# Covering a methionine-rich groove: lessons from one minibinder

The surface this binder covers is mostly nonpolar, lined with methionine, isoleucine, phenylalanine and proline. Acidic residues and exposed backbone groups border it, so a binder needs both greasy and charged side chains. The target is a DUF2199 domain-containing protein from Pseudonocardiaceae, and the binder is a 77-residue minibinder.

Target sequence: MSRPIICTVCNLALDAFTNEDGVTYLHTISDAMDGRDVNHEPVPVQAPAEWRGHCDFCTAGEPKFVVPAQDFTTPNAPNGFSTGDWAACQWCALLIGADRWQSVVKRAANHFQRRMGFPMPLESRISIWTLYRQLAENITGPIRPLGGDSDERG

Starting design: MKEVYEEIKEILKKVAQGKMDYEEAAEKILEILKKYKGDNKEDKLQLEKLKRGAKKFDVKDFIFALHLKLYFKPNFQ

Predicted structure:
Amino acid sequence: MSRPIICTVCNLALDAFTNEDGVTYLHTISDAMDGRDVNHEPVPVQAPAEWRGHCDFCTAGEPKFVVPAQDFTTPNAPNGFSTGDWAACQWCALLIGADRWQSVVKRAANHFQRRMGFPMPLESRISIWTLYRQLAENITGPIRPLGGDSDERG
Amino acid sequence: MKEVYEEIKEILKKVAQGKMDYEEAAEKILEILKKYKGDNKEDKLQLEKLKRGAKKFDVKDFIFALHLKLYFKPNFQ
Repeated sequence: MSRPIICTVCNLALDAFTNEDGVTYLHTISDAMDGRDVNHEPVPVQAPAEWRGHCDFCTAGEPKFVVPAQDFTTPNAPNGFSTGDWAACQWCALLIGADRWQSVVKRAANHFQRRMGFPMPLESRISIWTLYRQLAENITGPIRPLGGDSDERG
Repeated sequence: MKEVYEEIKEILKKVAQGKMDYEEAAEKILEILKKYKGDNKEDKLQLEKLKRGAKKFDVKDFIFALHLKLYFKPNFQ
């Protein structure tokens, strides 16, 4: 599995865009709408092994844990596909371990509202809930700390 | 492009609040995209990407995807 492509200037993940001239990497619309500093030309590089984005659940917290999962397809993911393990912040990992998935959805919706300035639409909230239920069916083991894996090899 | 994203965000807000339907939102987003002239290559490509999304038959899916695109990332690696 290749690692995501990031911008070396801002360390943020990039979107691949394909047209008749080929593939070009662009800053994501979400980072731009969040007010991140993306006012520069992207400089794409494969993310180093230690690179971390944000919590895959609430999208704001620093990832601290791994939720091990097998691959699965779903119309509820932006690319129709989930690959590999999910990264969770401390709070989302606690809630997932307690089987409190509606609380995880609430965390994601709250961070959406904070970032966008309006509530997450109902359809989006239902889609995230469905995606989390599908993930739960594909979890392959106990939640484990991320830092330990990164320190050992990765 | 910041002005473009802020205008789109206001339109998405109105859709989420039920104050604007999906067809009207797509039309307004296209008008915004047609007025803005990219200052550099990246801005022009972002505009092309957004224009393609806004012209699809299934306007609801485009608006829904914009809402979701804000929060989903590739798997941890």

All structures and binding effects described here are output from a prediction model; none was measured in a laboratory.

In the starting model, binder helix 1 sets Y5 and I8 against target M33, while K13 and A16 meet target F118. On helix 3, L45 covers target F17, T24 and L26, and R52 pairs with target E20. Helix 4 brings L70 to target S30, M33 and M116. Each trial changes the working design, and its changes are carried forward only if the result is superior by the score.

## Trial 1: Y71L

Problem: Y71 sits on helix 4 of the binder. Does this position need an aromatic ring, or will a smaller nonpolar side chain do?

Solution: With Y71L, predicted binding is unchanged, so Y71 stays. The tyrosine lies against target T59, F112 and R115. Leucine keeps T59 and trades the other two for M120 and I128. One nonpolar contact set probably stands in for another.

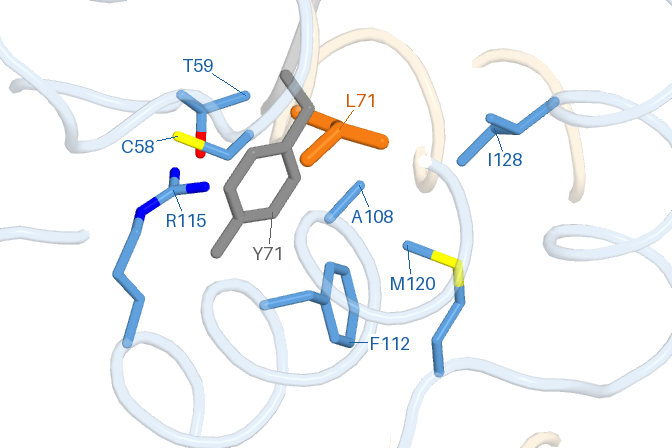
Y71L with target residues C58, T59, A108, F112, R115, M120 and I128; the old side chain is gray, the new one orange and the target's residues blue. The close-ups each come from a single predicted structure, whose polar contacts are dashed; the text goes by what most predictions agree on, which may be fewer bonds.

## Trial 2: R52K

Problem: R52 is on helix 3. Lysine is also long and positively charged, so can it replace arginine?

Solution: R52K is far inferior by the score, and R52 stays. The arginine lies along target F17, forms a salt bridge with target E20 and hydrogen-bonds to the backbone of T18. With lysine, the model finds no reliable placement for the binder. Lysine has fewer hydrogen-bonding groups, which may contribute, but the contacts alone don't account for so large a loss.

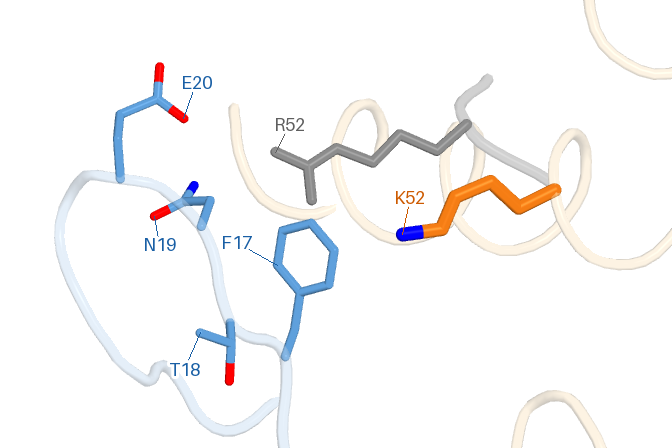
R52K laid onto the earlier design's pose, near target residues F17, T18, N19 and E20.

## Trial 3: E42A, L50D, K73Q

Problem: Two changes fall on helix 3, E42A and L50D, and K73Q is in the loop after helix 4. What happens when one side chain is trimmed, one gains a charge and one loses its charge?

Solution: Predicted affinity falls sharply, and all three changes are dropped. Before them, E42 hydrogen-bonds to target H27 and its backbone, L50 rests on target I29, and K73 has only slight contact with target H54 and D56. Afterward the interface can't be modelled with confidence. Placing a charge beside I29 is a plausible cause, but the trial can't separate the three.

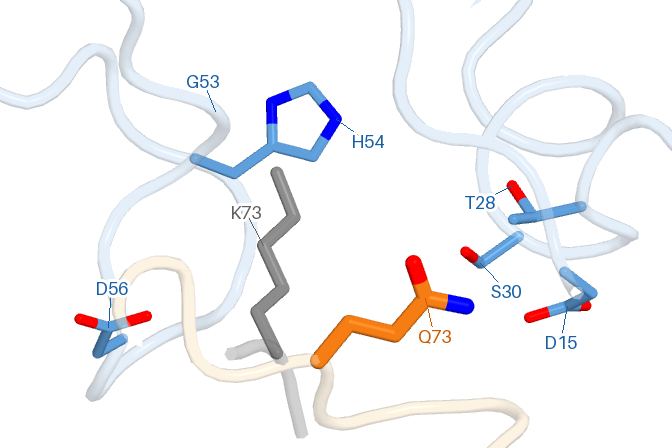
K73Q with target residues D15, T28, S30, G53, H54 and D56.

## Trial 4: L70F

Problem: L70 faces the target from helix 4. Is there room for a larger, aromatic side chain?

Solution: L70F comes out ahead in the prediction and joins the working design. Leucine touches target S30, M33 and M116; phenylalanine keeps both methionines and exchanges S30 for I29. The likely reason is a larger nonpolar surface among nonpolar neighbors. Nearby, Y71 gains hydrogen bonds to the backbone of target C58 and A108, and K60 gains a salt bridge with target E123. R52 loses its bond to the T18 backbone, so the gain isn't uniform.

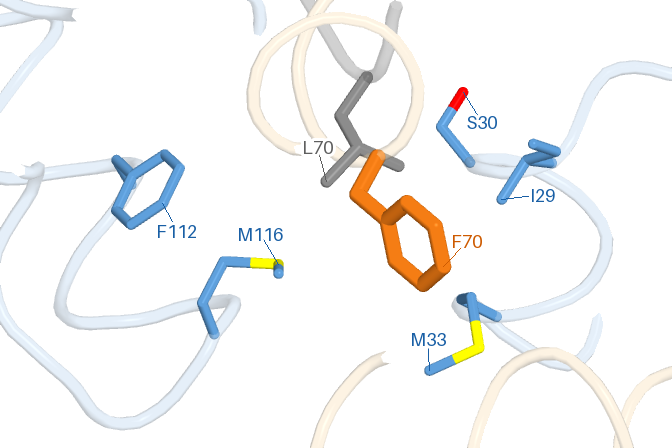
L70F with target residues I29, S30, M33, F112 and M116.

## Trial 5: L12M, L50Q, N75H

Problem: L12M is on helix 1, L50Q on helix 3 and N75H in the C-terminal loop. Can these three positions tolerate different side chains together?

Solution: The combination is far inferior by the score and is not kept. L12 and L50 had only light contact with target F118 and I29, while N75 hydrogen-bonded to target D56. The new version has no dependable modelled pose. L50Q puts a polar group near I29, which may hurt, but no change can be singled out.

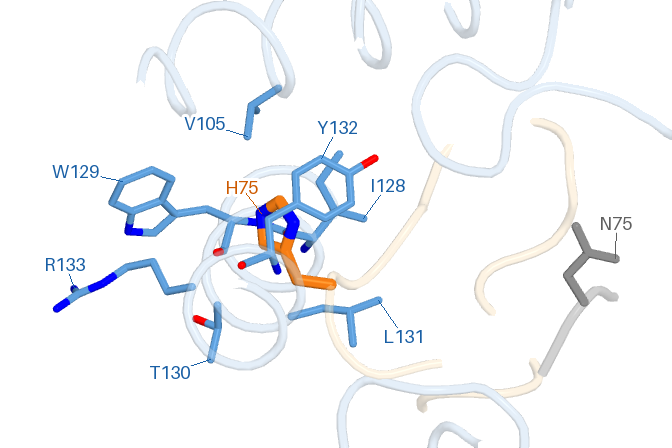
N75H laid onto the earlier design's pose, with target residues V105, I128, W129, T130, L131, Y132 and R133.

## Trial 6: K9N, E42T, F72I

Problem: K9N shortens a side chain on helix 1, E42T does so on helix 3, and F72I removes a ring from the loop after helix 4. Is that too much to give up at once?

Solution: Predicted binding is greatly reduced, and the working design stands. K9 had covered target M33 and M116, E42 had hydrogen-bonded to H27 and its backbone, and F72 had rested on T59 and I128. None of these contacts can be placed reliably afterward. All three new side chains are smaller, so lost coverage is a reasonable inference, with the blame unassigned.

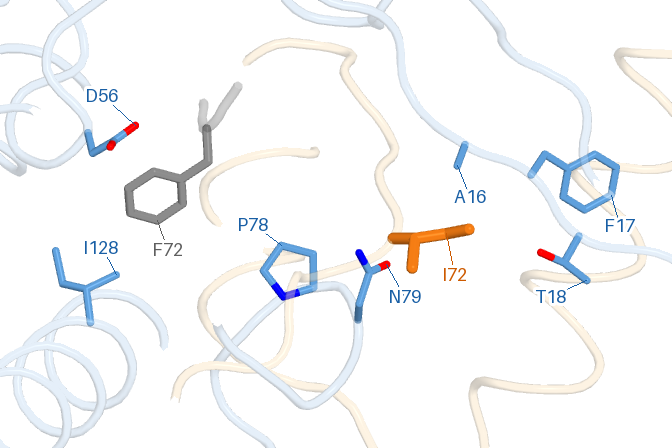
F72I laid onto the earlier design's pose, with target residues A16, F17, T18, D56, P78, N79 and I128.

## Trial 7: K49R

Problem: K49 is on helix 3. Does exchanging one positive side chain for another matter here?

Solution: K49R leaves predicted affinity about where it was, and K49 remains. Both side chains form a salt bridge with target D15 and lie against target F17; arginine also reaches L26. The shared positive charge probably explains the tie. Elsewhere, small gains such as R52 bonding to the T18 backbone are offset by losses such as Y71's bond to the C58 backbone.

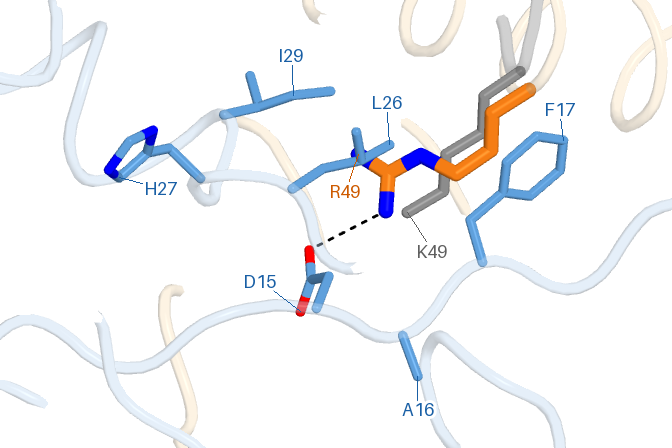
K49R with target residues D15, A16, F17, L26, H27 and I29.

## Trial 8: Y5F, R52M, F64W

Problem: Y5F on helix 1 removes a hydroxyl, R52M on helix 3 removes a charge, and F64W on helix 4 enlarges a ring. Does the more nonpolar set help?

Solution: The trio comes out behind in the prediction and is discarded. F5 keeps all of Y5's contacts, with target I29, A32 and M33. W64 gives up E123 but reaches I128. M52 still covers F17 yet can't form the salt bridge with E20, a likely cost, though the trial doesn't isolate it.

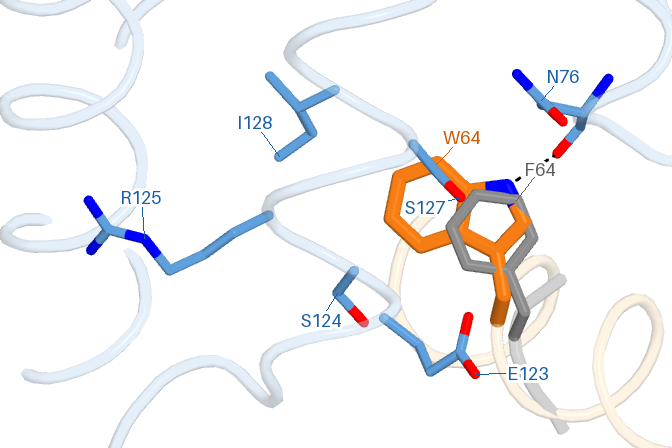
F64W with target residues N76, E123, S124, R125, S127 and I128.

## Trial 9: L45T, K49F, L68F

Problem: L45T and K49F are on helix 3, and L68F is on helix 4. Can the helix 3 face swap its nonpolar and charged roles?

Solution: This version is expected to reduce affinity strongly, so nothing is carried forward. L45 had covered target F17, T24 and L26, and K49 had paired with target D15. L68 had little contact to lose. The model can no longer position the binder confidently. Phenylalanine can't replace a salt bridge, and threonine is smaller and more polar than leucine; either could matter.

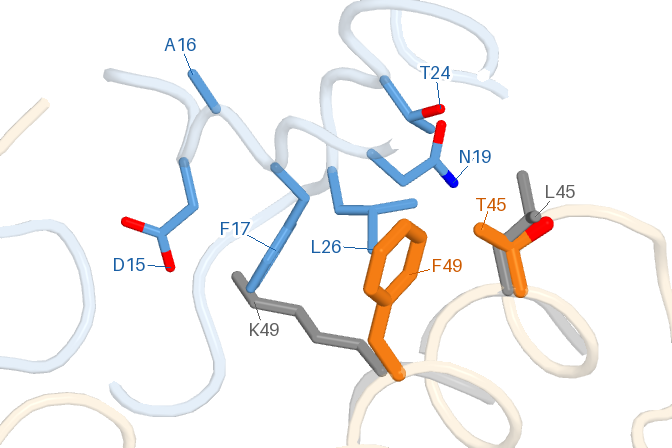
K49F and L45T with target residues D15, A16, F17, N19, T24 and L26.

## Trial 10: E6M

Problem: E6 is on helix 1. Would a nonpolar side chain serve better than a charged one?

Solution: For E6M, predicted binding is essentially unchanged, and E6 stays. Glutamate only grazes target M33, while methionine lies firmly against it. That added contact brings no predicted benefit, perhaps because N75 loses its hydrogen bond to target D56 in the same model.

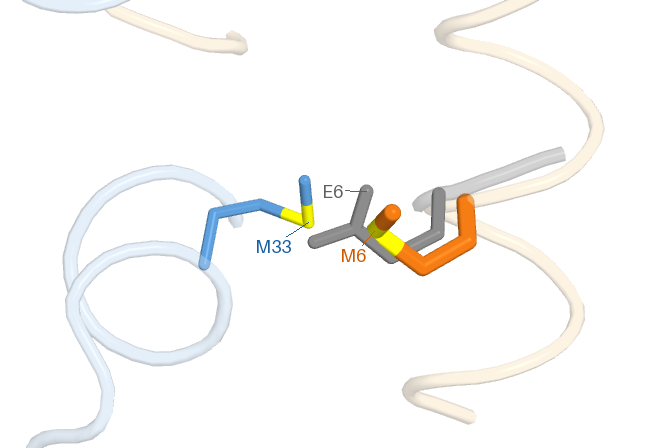
E6M beside target residue M33.

## Trial 11: F72I

Problem: F72I, seen earlier in a group, is now tested alone in the loop after helix 4. Is the ring needed?

Solution: F72I is inferior by the score, and F72 is retained. Phenylalanine touches target T59 and I128; isoleucine keeps I128 but swaps T59 for M120. K73 also loses its salt bridge with target D34. The smaller side chain's loss of T59 may explain part of the drop. The drop is milder than in trial 6, so F72I alone doesn't account for that collapse.

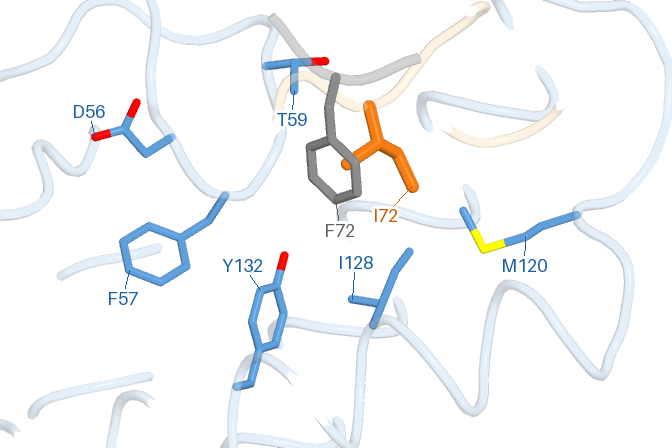
F72I with target residues D56, F57, T59, M120, I128 and Y132.

## Trial 12: K69A, Y71W, Q77N

Problem: K69A and Y71W are neighbors on helix 4, and Q77N is at the C-terminus. Can a wider ring at 71 go with a trimmed side chain at 69?

Solution: Predicted affinity rises, and all three changes join the working design. W71 keeps target T59, A108, F112 and M120, adds M116 and I128, and hydrogen-bonds to T59 and H111. A69 gives up K69's salt bridge with target D15, but its backbone now bonds to that of S30. N77 makes only slight contact. Tryptophan's larger aromatic surface is the likeliest contributor, though the changes weren't separated.

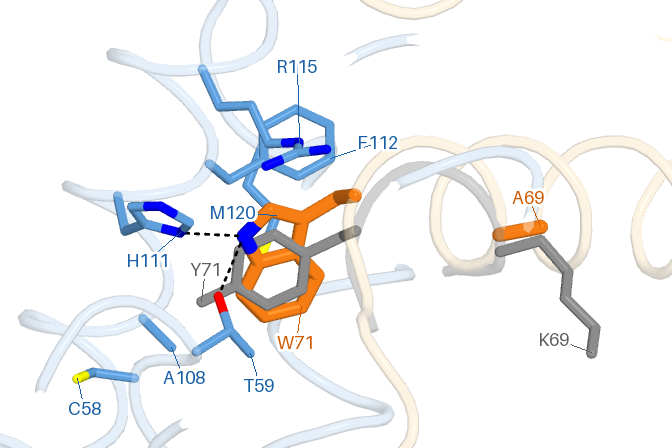
Y71W and K69A with target residues C58, T59, A108, H111, F112, R115 and M120.

## Trial 13: E42W, K49R, F72R

Problem: E42W and K49R are on helix 3, and F72R is in the loop after helix 4. Can a large ring replace a charge at 42 while a charge replaces a ring at 72?

Solution: The set is superior by the score, and all three changes are kept. E42's hydrogen bonds to target H27 disappear, and W42 instead covers target T24, L26, E41 and P42. R49 preserves the salt bridge with D15, and R72 still touches T59. K49R was neutral alone in an earlier background, so the gain more likely comes from E42W, F72R or the combination. Broad nonpolar coverage by W42 is a plausible reason.

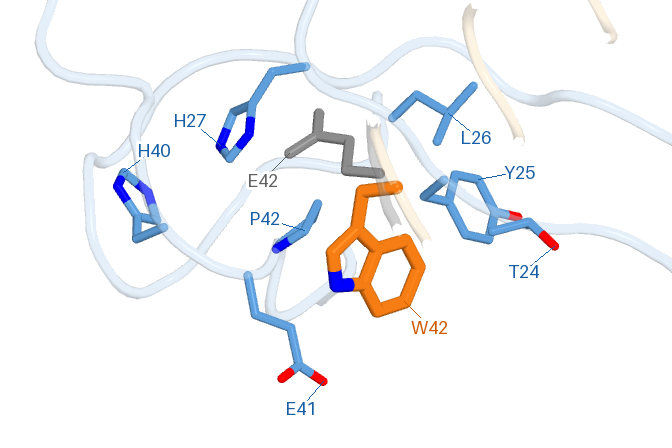
E42W with target residues T24, Y25, L26, H27, H40, E41 and P42.

## Trial 14: E48R

Problem: E48 is on helix 3, close to the acidic target residue E20. Would reversing its charge help?

Solution: E48R comes out behind in the prediction, so E48 stays. Despite the unfavorable pairing with E20, glutamate lies against target F17. Arginine finds no lasting contact, and W42 and L45 lose some of theirs with F17, T24 and L26. Lost packing seems to outweigh any relief in charge.

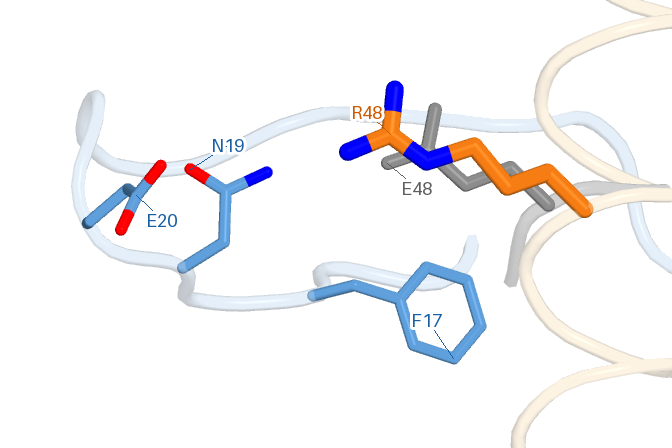
E48R with target residues F17, N19 and E20.

## Trial 15: E6Q, Y22F, E48T

Problem: E6Q on helix 1, Y22F on helix 2 and E48T on helix 3 remove two charges and a hydroxyl. Is a more neutral surface acceptable?

Solution: Predicted binding is much reduced, and the three changes are rejected. Q6 keeps only a light touch on target M33, F22 can't make Y22's hydrogen bond to E123, and T48 no longer holds F17. R52's salt bridge with E20 is also lost. Several weakened contacts probably add up, with no single culprit shown.

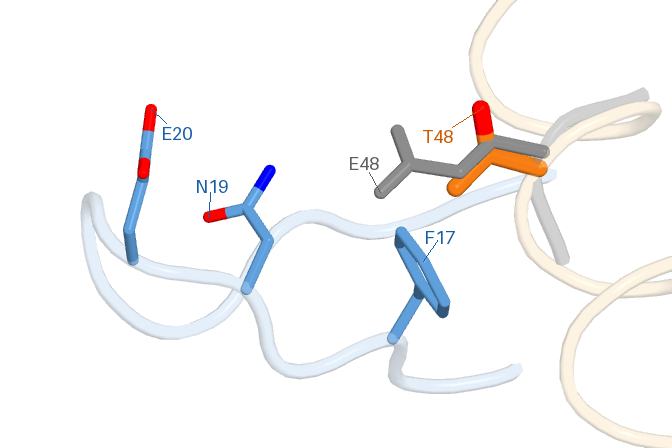
E48T with target residues F17, N19 and E20.

## Trial 16: Y5M, W42K, R52K

Problem: Y5M is on helix 1, and W42K and R52K are on helix 3. Can two aromatic side chains and an arginine be replaced together?

Solution: The combination is far inferior by the score and goes no further. Y5 had covered target I29, A32 and M33; W42 had covered T24, L26, E41 and P42; R52 had paired with E20. No trustworthy pose remains. R52K alone had a similar effect in an earlier background, so it may be enough to explain this one, leaving Y5M and W42K unresolved.

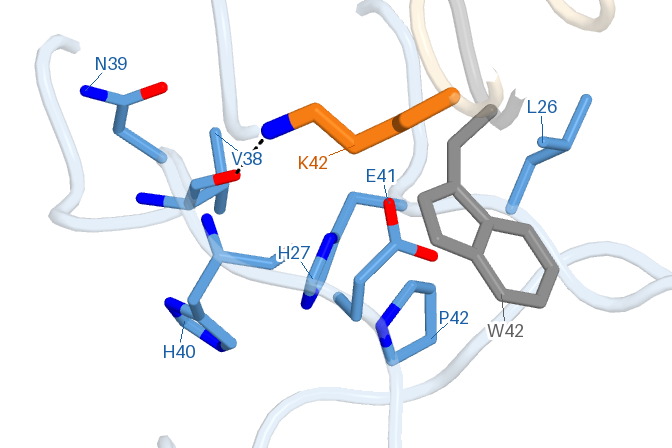
W42K with target residues L26, H27, V38, N39, H40, E41 and P42.

## Trial 17: K2L

Problem: K2 is near the start of helix 1. Can a nonpolar side chain extend the interface there?

Solution: K2L makes no real difference to predicted affinity, and K2 stays. Lysine has slight contact with target A32 and G35, whereas leucine settles against M33. R72 and N75 also gain hydrogen bonds around target H54 and D56. The contacts don't explain why these additions bring no gain.

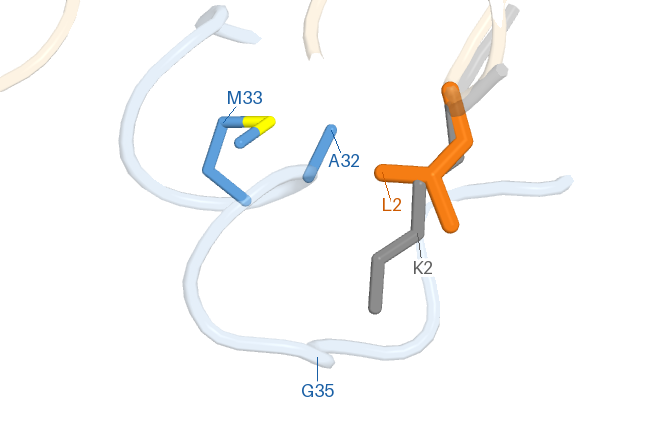
K2L with target residues A32, M33 and G35.

## Trial 18: R49E, R52H, P74N

Problem: R49E and R52H alter two positive positions on helix 3, and P74N changes the C-terminal loop. How much does the positive charge matter?

Solution: Predicted affinity falls a long way, and the working design is unchanged. R49 had paired with target D15 and R52 with target E20, while P74 had only slight contact with P78. The model loses its confident placement. R49E sets a negative charge against D15, so repulsion is a likely factor, though the changes weren't tested apart.

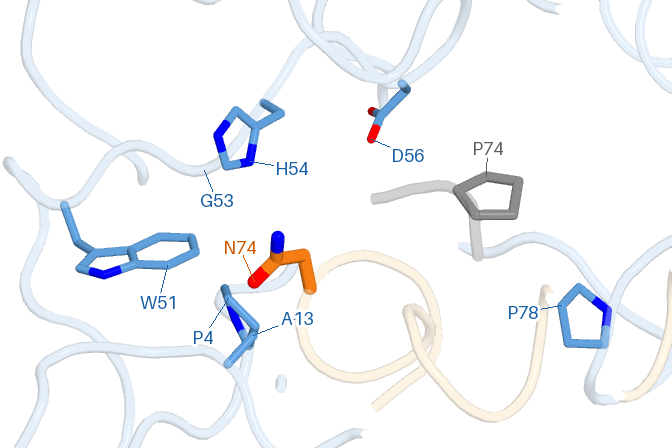
P74N laid onto the earlier design's pose, with target residues P4, A13, W51, G53, H54, D56 and P78.

## Trial 19: L12Q, K13W, Y22R

Problem: L12Q and K13W are on helix 1, and Y22R is on helix 2. Do a new ring and a new charge strengthen this edge?

Solution: The trio is expected to reduce affinity greatly, and it is not adopted. Locally the contacts look good: Q12 meets target F118, W13 covers F118 and P119, and R22 forms a salt bridge with E123. But the binder shifts, E6 leaves M33, and K9 loses its hydrogen bond to the M116 backbone. The local contacts don't explain the size of the drop.

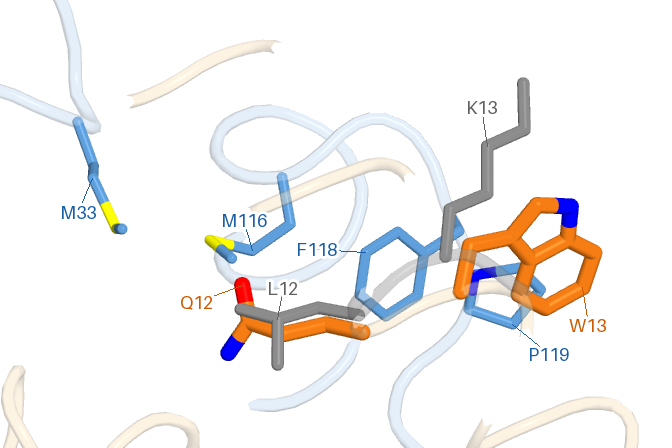
K13W and L12Q with target residues M33, M116, F118 and P119.

## The design that leads

The best design is the one reached in trial 13. It carries E42W, K49R, K69A, L70F, Y71W, F72R and Q77N, and its predicted binding is far better than that of the starting design.

Final design: MKEVYEEIKEILKKVAQGKMDYEEAAEKILEILKKYKGDNKWDKLQLERLKRGAKKFDVKDFIFALHLAFWRKPNFN

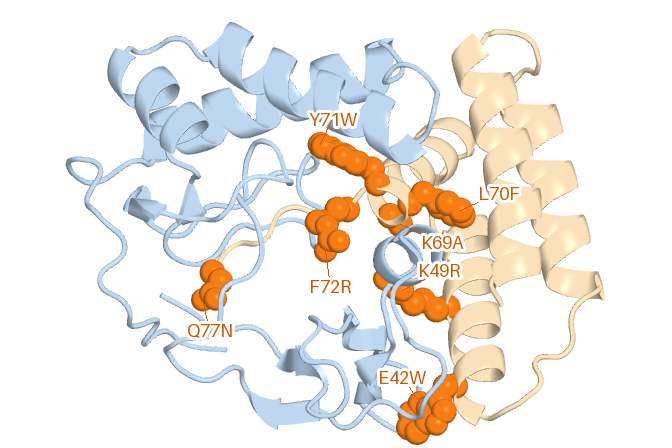
The whole final complex, with the target pale blue, the binder pale orange and the side chains that differ from the start as orange spheres.

## What this target wants from a binder

The predictions favor broad nonpolar side chains on helix 4. Phenylalanine at 70 suits target I29, M33 and M116, and is the clearest single gain. Tryptophan at 71 spans T59 to I128, although its gain came with two other changes, and leucine matched tyrosine there.

On helix 3, they favor a nonpolar residue at 45 and tryptophan at 42, the latter supported only within a group. Position 49 should be positive to face target D15; lysine and arginine scored alike. Position 52 should stay arginine, since even lysine failed there alone. Glutamate at 48 is worth keeping for its contact with F17, despite nearby E20.

On helix 1, Y5 covers I29, A32 and M33, while K9, K13 and A16 reach toward M116, F118 and P121. New nonpolar contacts at positions 2 and 6 brought no predicted benefit.

The predictions advise against polar or charged side chains at 50, isoleucine at 72, and negative charge near D15, though only the isoleucine was tested alone. Above all, an added contact is not a promised gain: what matters is whether the whole predicted interface holds together.